The target is an XRE family transcriptional regulator from Betaproteobacteria. Its site is a largely helical surface that mixes acidic side chains, arginines and a few leucines, and the binder is a 93-residue minibinder.

Target sequence: MTSNPTAPPPELLRVVDAGALGPAIRARRRAQSLRIDDAASLSGVSVDLLSRLENGKGSVRLDKLLAVLDSLGLALVLGPKDHPTMQSVSRPGVEPAEQP

Starting binder: RRPRVEIPAPPEPRTLADLVRALREAREAGDERAVRRVRARLIEILRRGLRALAESGEDAVELVFVDPRGRPLPDSRRRYSAEAFRRLARIVQ

Predicted structure:
Amino acid sequence: MTSNPTAPPPELLRVVDAGALGPAIRARRRAQSLRIDDAASLSGVSVDLLSRLENGKGSVRLDKLLAVLDSLGLALVLGPKDHPTMQSVSRPGVEPAEQP
Amino acid sequence: RRPRVEIPAPPEPRTLADLVRALREAREAGDERAVRRVRARLIEILRRGLRALAESGEDAVELVFVDPRGRPLPDSRRRYSAEAFRRLARIVQ
Repeated sequence: MTSNPTAPPPELLRVVDAGALGPAIRARRRAQSLRIDDAASLSGVSVDLLSRLENGKGSVRLDKLLAVLDSLGLALVLGPKDHPTMQSVSRPGVEPAEQP
Repeated sequence: RRPRVEIPAPPEPRTLADLVRALREAREAGDERAVRRVRARLIEILRRGLRALAESGEDAVELVFVDPRGRPLPDSRRRYSAEAFRRLARIVQ
């Protein structure tokens, strides 16, 4: 019944490509007012790894990605693309502007 | 029979991250009493987490902050590895 808890509900994100995760992770960290070095420590990873993840650079092992998500209170859901729940989640924000 | 929405008071830490942030803020403000209080709480939590990891043999532990009735606080469930606790111990120093 109470769909409006004391904090705004977190947005759900349908990840359509690797580029969507980095900015979402950064936004979650910043919403918690965490320095990147503290967030890396809480995640058990190096600052370099978290910085690369947030900026979408290089590769990151899946277990490290999951550790970062866990420490920030995020989770992944896996399902068929045509499942009604998956279809109801908004696509990631506006398509990035084309590079000049 | 009016519907009632209760909004919990927000000042409690909900996560370990909240305590780390509080430690940073207290240090920046030069508030020695707050530094000692937050630091002591962080040390207690780190000890409990590391003990749980050692006793279980698992590689991570889930921490959940709870209200006085034992109910989980919203958005408070987080999972941490022994590596995370070791890194946090250095911050707490």

All structures and outcomes here are computed predictions, untested by experiment.

## Position 89

What does A89L do in the binder's third helix? It brings a large predicted loss, and the binder can no longer be placed reliably. A89 has no lasting target contact, so contacts offer no explanation; leucine may crowd the binder's own fold.

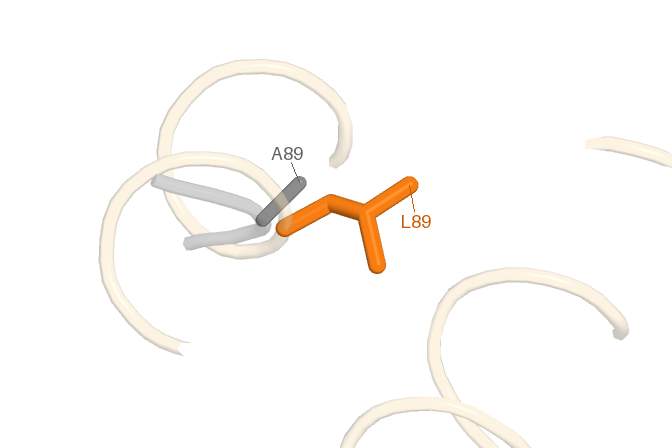
A89L overlaid on the earlier pose, with the old side chain gray, the new one orange, and no target residue (blue in the close-ups) near enough to draw. Only one of the repeated predictions is pictured each time, with dashes for its possible hydrogen bonds; some don't hold up in repeat predictions, and the text doesn't count them.

## Positions 13, 86 and 91

How do P13F, R86A and I91R fare together? They give a predicted gain and become the baseline. I91 rests against the target's D38, whereas R91 forms salt bridges with D37 and D38 and hydrogen-bonds to S41. Arginine suits that acidic patch, but the other two mutations, though they make no steady contact, could also be responsible.

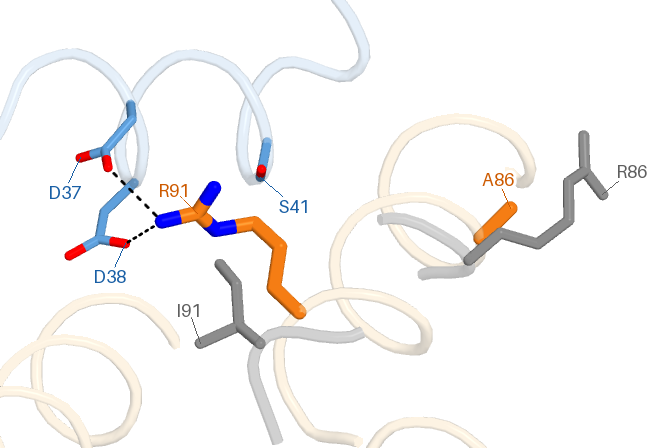
I91R and R86A, with target D37, D38 and S41.

## Positions 53 and 88

Does swapping leucine for isoleucine, in L53I and L88I, matter? The prediction is essentially unchanged, and the baseline stays. Position 53 makes no steady target contact, while either side chain at 88 lies against the target's S41 and L42. The binder's A84 also picks up L42.

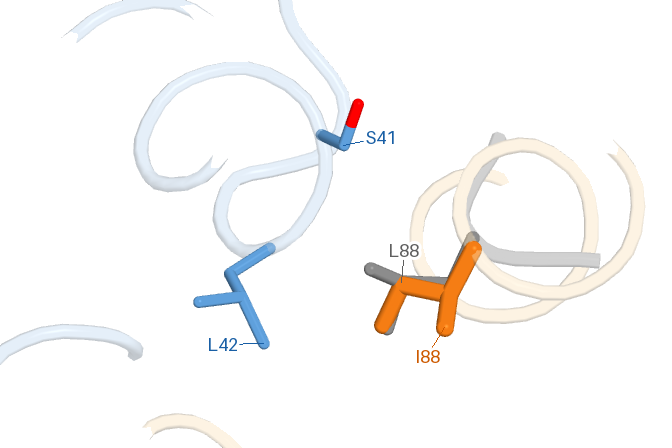
L88I, with target S41 and L42.

## Positions 24, 80 and 88

What follows from R24A, Y80G and L88F? The predicted loss is large, with no dependable placement. Alanine cannot keep R24's salt bridges to the target's D37 and D38, glycine removes the ring that meets L42 and S71, and phenylalanine adds bulk beside L42. Any of these could be responsible.

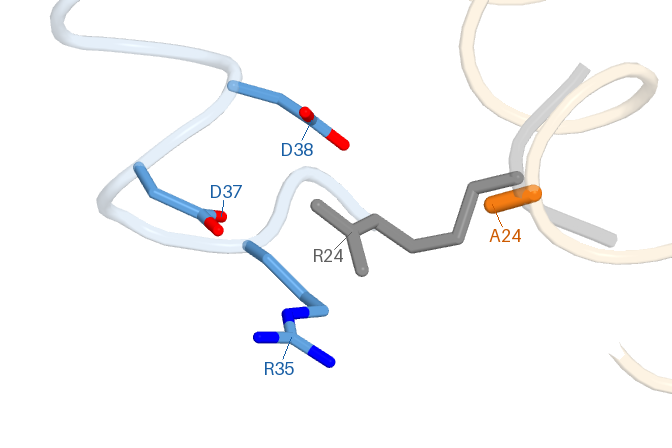
R24A on the earlier pose, with target R35, D37 and D38.

## Positions 88 and 89

What if L88I is paired with A89L? A large predicted loss results, and the complex is uncertain. Isoleucine has already proved able to fit against the target's L42, whereas A89L is damaging alone, making it the likelier cause.

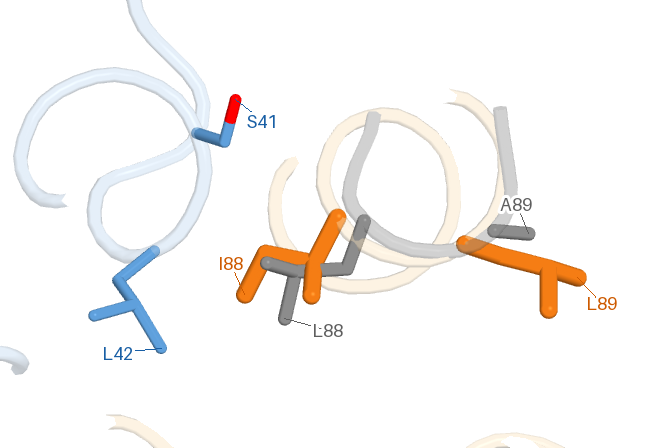
L88I and A89L on the earlier pose, with target S41 and L42.

## Positions 75, 88 and 91

Where do D75N, L88I and R91V lead? To a large predicted loss, without a trustworthy pose. Asparagine lacks the charge that pairs D75 with the target's R28, and valine cannot form R91's salt bridges to D37 and D38. Their separate costs are unknown.

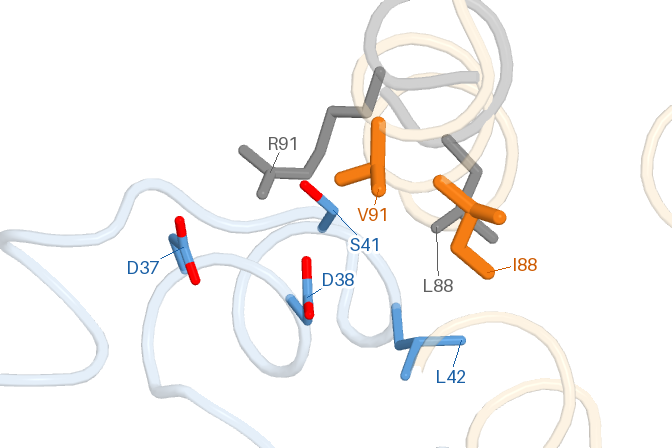
R91V and L88I on the earlier pose, with target D37, D38, S41 and L42.

## Positions 21, 24 and 75

R21K, R24K and D75E all preserve charge, so how do they fare? They produce a large predicted loss and an unresolved binding mode. In the baseline, R21 hydrogen-bonds to the backbone of the target's Q32, R24 pairs with D37 and D38, and D75 pairs with R28. Reach and shape apparently matter for at least one.

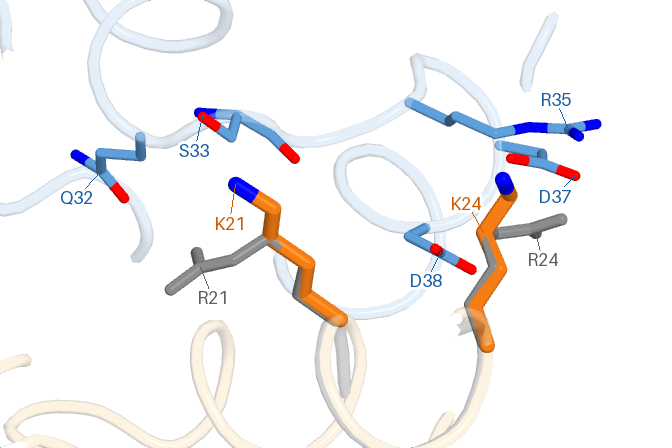
R24K and R21K on the earlier pose, with target Q32, S33, R35, D37 and D38.

## Position 25

What about E25A in the first helix? This is a predicted gain, and it joins the baseline. Neither side chain steadily touches the target. Elsewhere, R21 gains contact with the target's L34 and R79 a backbone hydrogen bond to D70, while L16, E28 and R78 lose contacts with the target's L42, R35 and L72, respectively. Alanine may steady the helix, but the contacts give no clear reason.

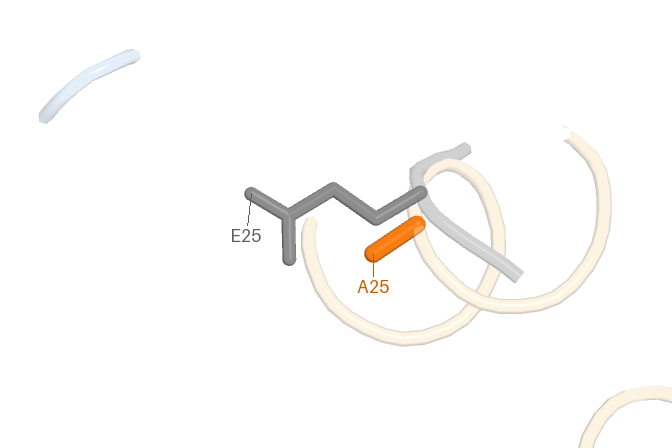
E25A, with no target residue near enough to draw.

## Position 21

How does R21S compare? It yields a predicted loss. Arginine hydrogen-bonds to the backbone of the target's Q32 and lies along S33 and L34; serine manages only a bond to the S33 backbone. R79's hydrogen bond to D70 also goes, and added packing on L42 and L72 apparently does not compensate.

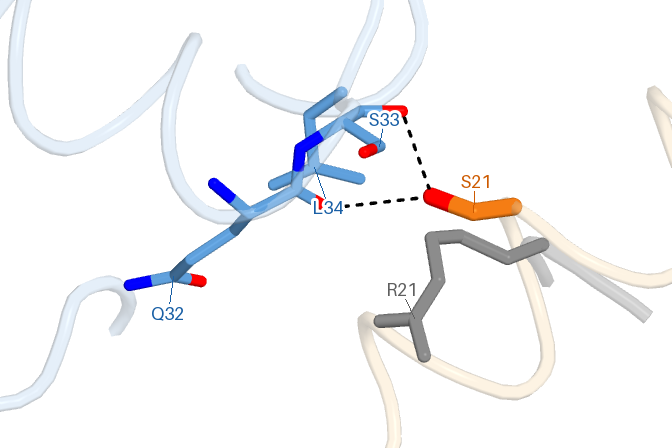
R21S, with target Q32, S33 and L34.

## Position 78

What does R78Q do on the binder's third strand? The mutant suffers a large predicted loss. Although near the target's positive R28, R78 hydrogen-bonds to the backbone of S71 and sits against S71 and G73. Glutamine only grazes this stretch, and the salt bridge from the binder's D75 to R28 disappears. Arginine's reach seems to outweigh any repulsion.

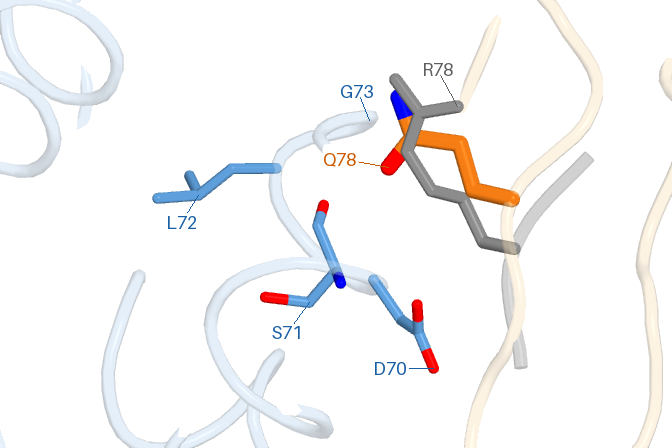
R78Q, with target D70, S71, L72 and G73.

## Positions 88 and 91

What happens with L88I and R91I? Together they make a predicted gain and are carried forward. I88 keeps the target's L42 but leaves S41. I91 rests on D38 without arginine's salt bridges, and R24 loses its bridge to D37. Fewer contacts hardly explain a gain, and neither mutation is isolated, but a charge at 91 is evidently dispensable.

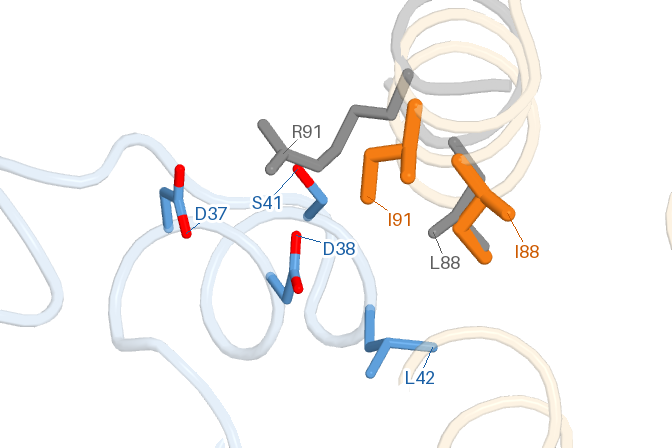
R91I and L88I, with target D37, D38, S41 and L42.

## Positions 79, 84 and 88

What comes of R79L, A84V and I88L? The predicted loss is large, and the binder sits differently. R79's salt bridge and backbone hydrogen bond to the target's D70 are gone, and L79 merely brushes S33. V84 meets L34, while L88 has no steady partner. The move cannot be pinned on one mutation.

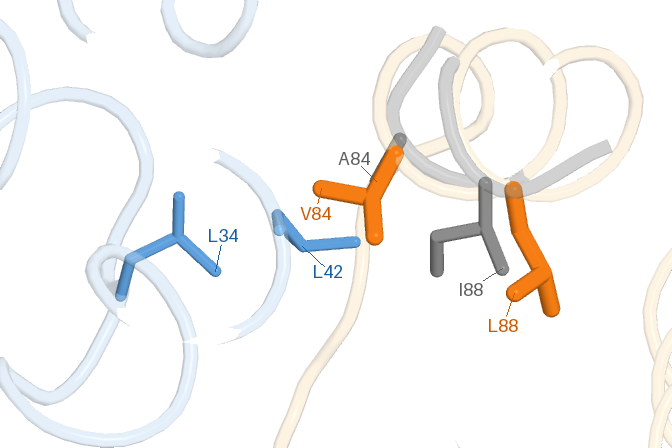
A84V and I88L, with the old binder overlaid on the new pose, and target L34 and L42.

## Position 24

What does R24K do alone? It causes a large predicted loss, leaving the pose in doubt. R24 lies against the target's R35, despite their like charges, and forms a salt bridge with D38. Arginine's flat guanidinium group can probably do both jobs in a way lysine's amine cannot.

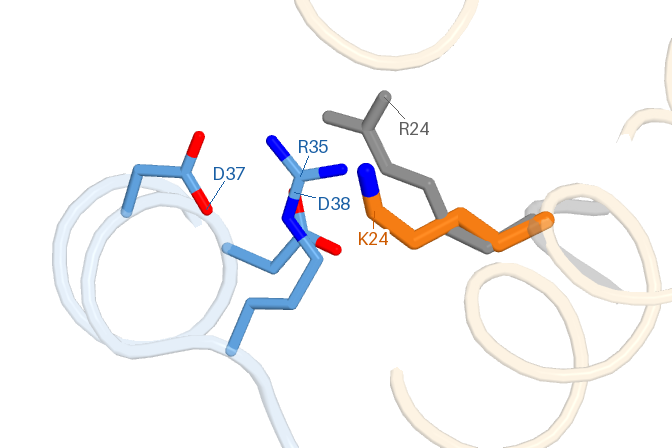
R24K on the earlier pose, with target R35, D37 and D38.

## Position 17

How much does A17S change? Enough for a large predicted loss, with no reliable placement. A17 sets its methyl group against the target's L34, and a polar hydroxyl is probably a poor match for that greasy surface.

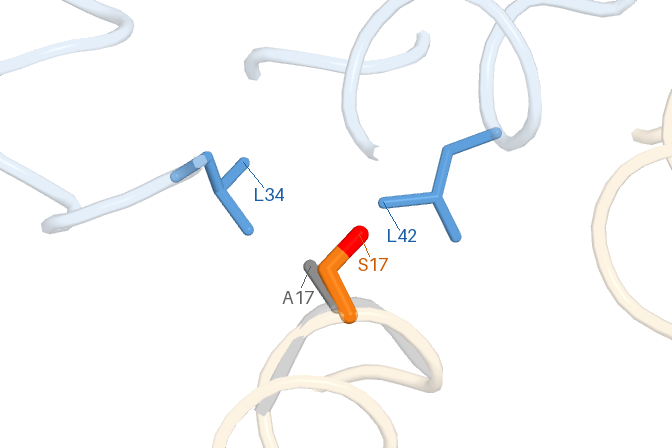
A17S on the earlier pose, with target L34 and L42.

## Positions 21, 78 and 83

How does the mutant with R21E, R78S and E83Q do? It shows a large predicted loss and cannot be positioned with confidence. It gives up the arginines that hydrogen-bond to the target's backbone at Q32, D70 and S71, each costly to replace alone. E83 lies against the target's G44, but its share is unknown.

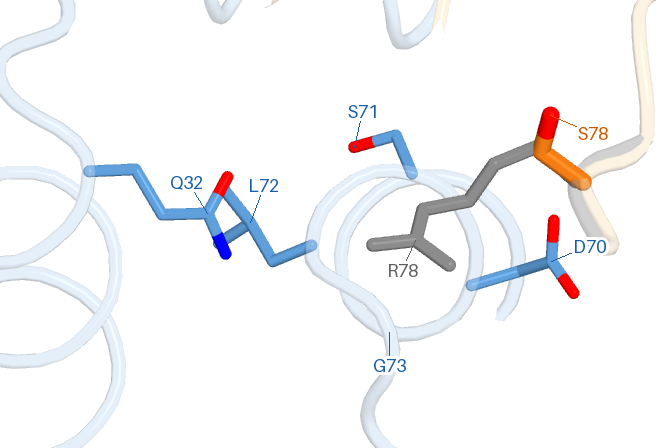
R78S on the earlier pose, with target Q32, D70, S71, L72 and G73.

## Positions 30, 84 and 85

And G30S, A84V and F85L? Here a large predicted loss comes with an altered pose. Positions 30 and 85 have no steady target contact before or after. A84 skims the target's S41 through G44, whereas V84 ends up against Q32. Valine is a suspect, though the other mutations could disturb the fold.

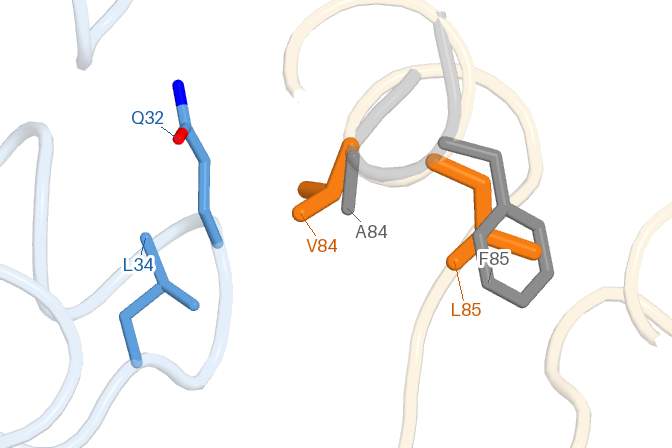
A84V and F85L, with the old binder overlaid on the new pose, and target Q32 and L34.

## Positions 16, 17 and 87

What is the effect of L16Q, A17S and R87Y? A large predicted loss, with the arrangement left uncertain. L16 only grazes the target's L42, while R87 lies over S41, G44 and V45 and hydrogen-bonds to the V45 backbone. Tyrosine may not reproduce that, but A17S alone could account for the result.

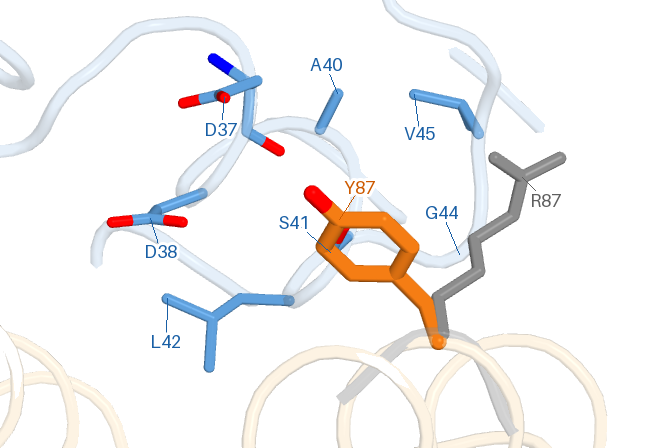
R87Y on the earlier pose, with target D37, D38, A40, S41, L42, G44 and V45.

## Position 84

What does A84L do by itself? It brings a large predicted loss and shifts the binder. Alanine sits lightly by the target's S41 through G44, whereas leucine ends up on L34. Both valine mutants also move, suggesting that the baseline pose has little room here.

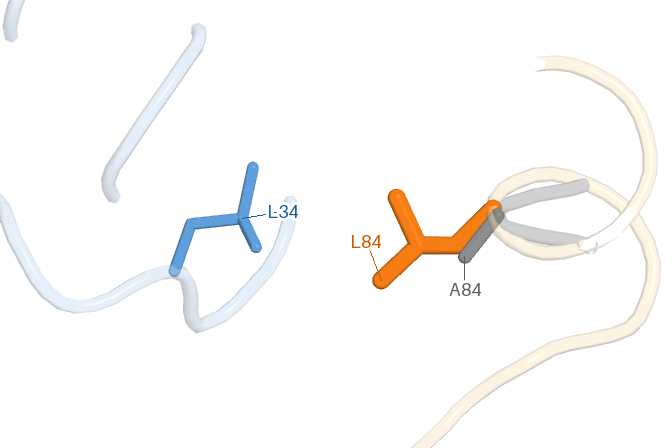
A84L, with the old binder overlaid on the new pose, and target L34.

## Positions 24 and 83

How do R24L and E83Q fare? The predicted loss is large, and no dependable pose emerges. Leucine cannot form R24's salt bridge to the target's D38, which fits the sensitivity seen with lysine. The effect of E83Q, beside the target's G44, remains unseparated.

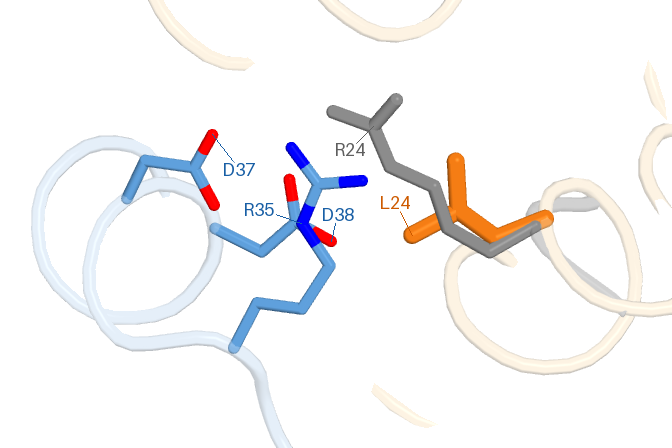
R24L on the earlier pose, with target R35, D37 and D38.

## The resulting design

The best design is the baseline reached with L88I and R91I. It differs from the start by P13F, E25A, R86A and L88I, a large predicted gain overall, and its interface is modelled with confidence.

Final binder: RRPRVEIPAPPEFRTLADLVRALRAAREAGDERAVRRVRARLIEILRRGLRALAESGEDAVELVFVDPRGRPLPDSRRRYSAEAFARIARIVQ

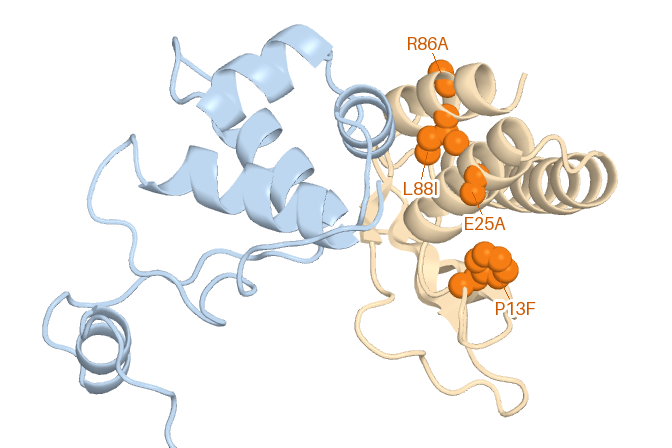
The whole final complex, with the target pale blue, the binder pale orange, and side chains that differ from the start as orange spheres.

## What this target wants

The predictions favor binder arginines at 24, against the target's R35 and D38, and at 21 and 78, reaching the target's backbone at Q32 and at D70 and S71. They favor alanine at 17, against the target's L34, and at 84, where room seems scarce. Single mutations support each of these.

The favored design also pairs D75 with the target's R28 and R79 with D70, and sets E83 and R87 by the target's G44, though these are changed only in combination. Isoleucine at 88 covers the target's L42, while V20 and I91 rest on D38. Away from the contacts, alanine is preferred to glutamate at 25.

The predictions argue against replacing the arginines at 21, 24 and 78, even with lysine at 24, and against serine at 17 or added bulk at 84 or 89.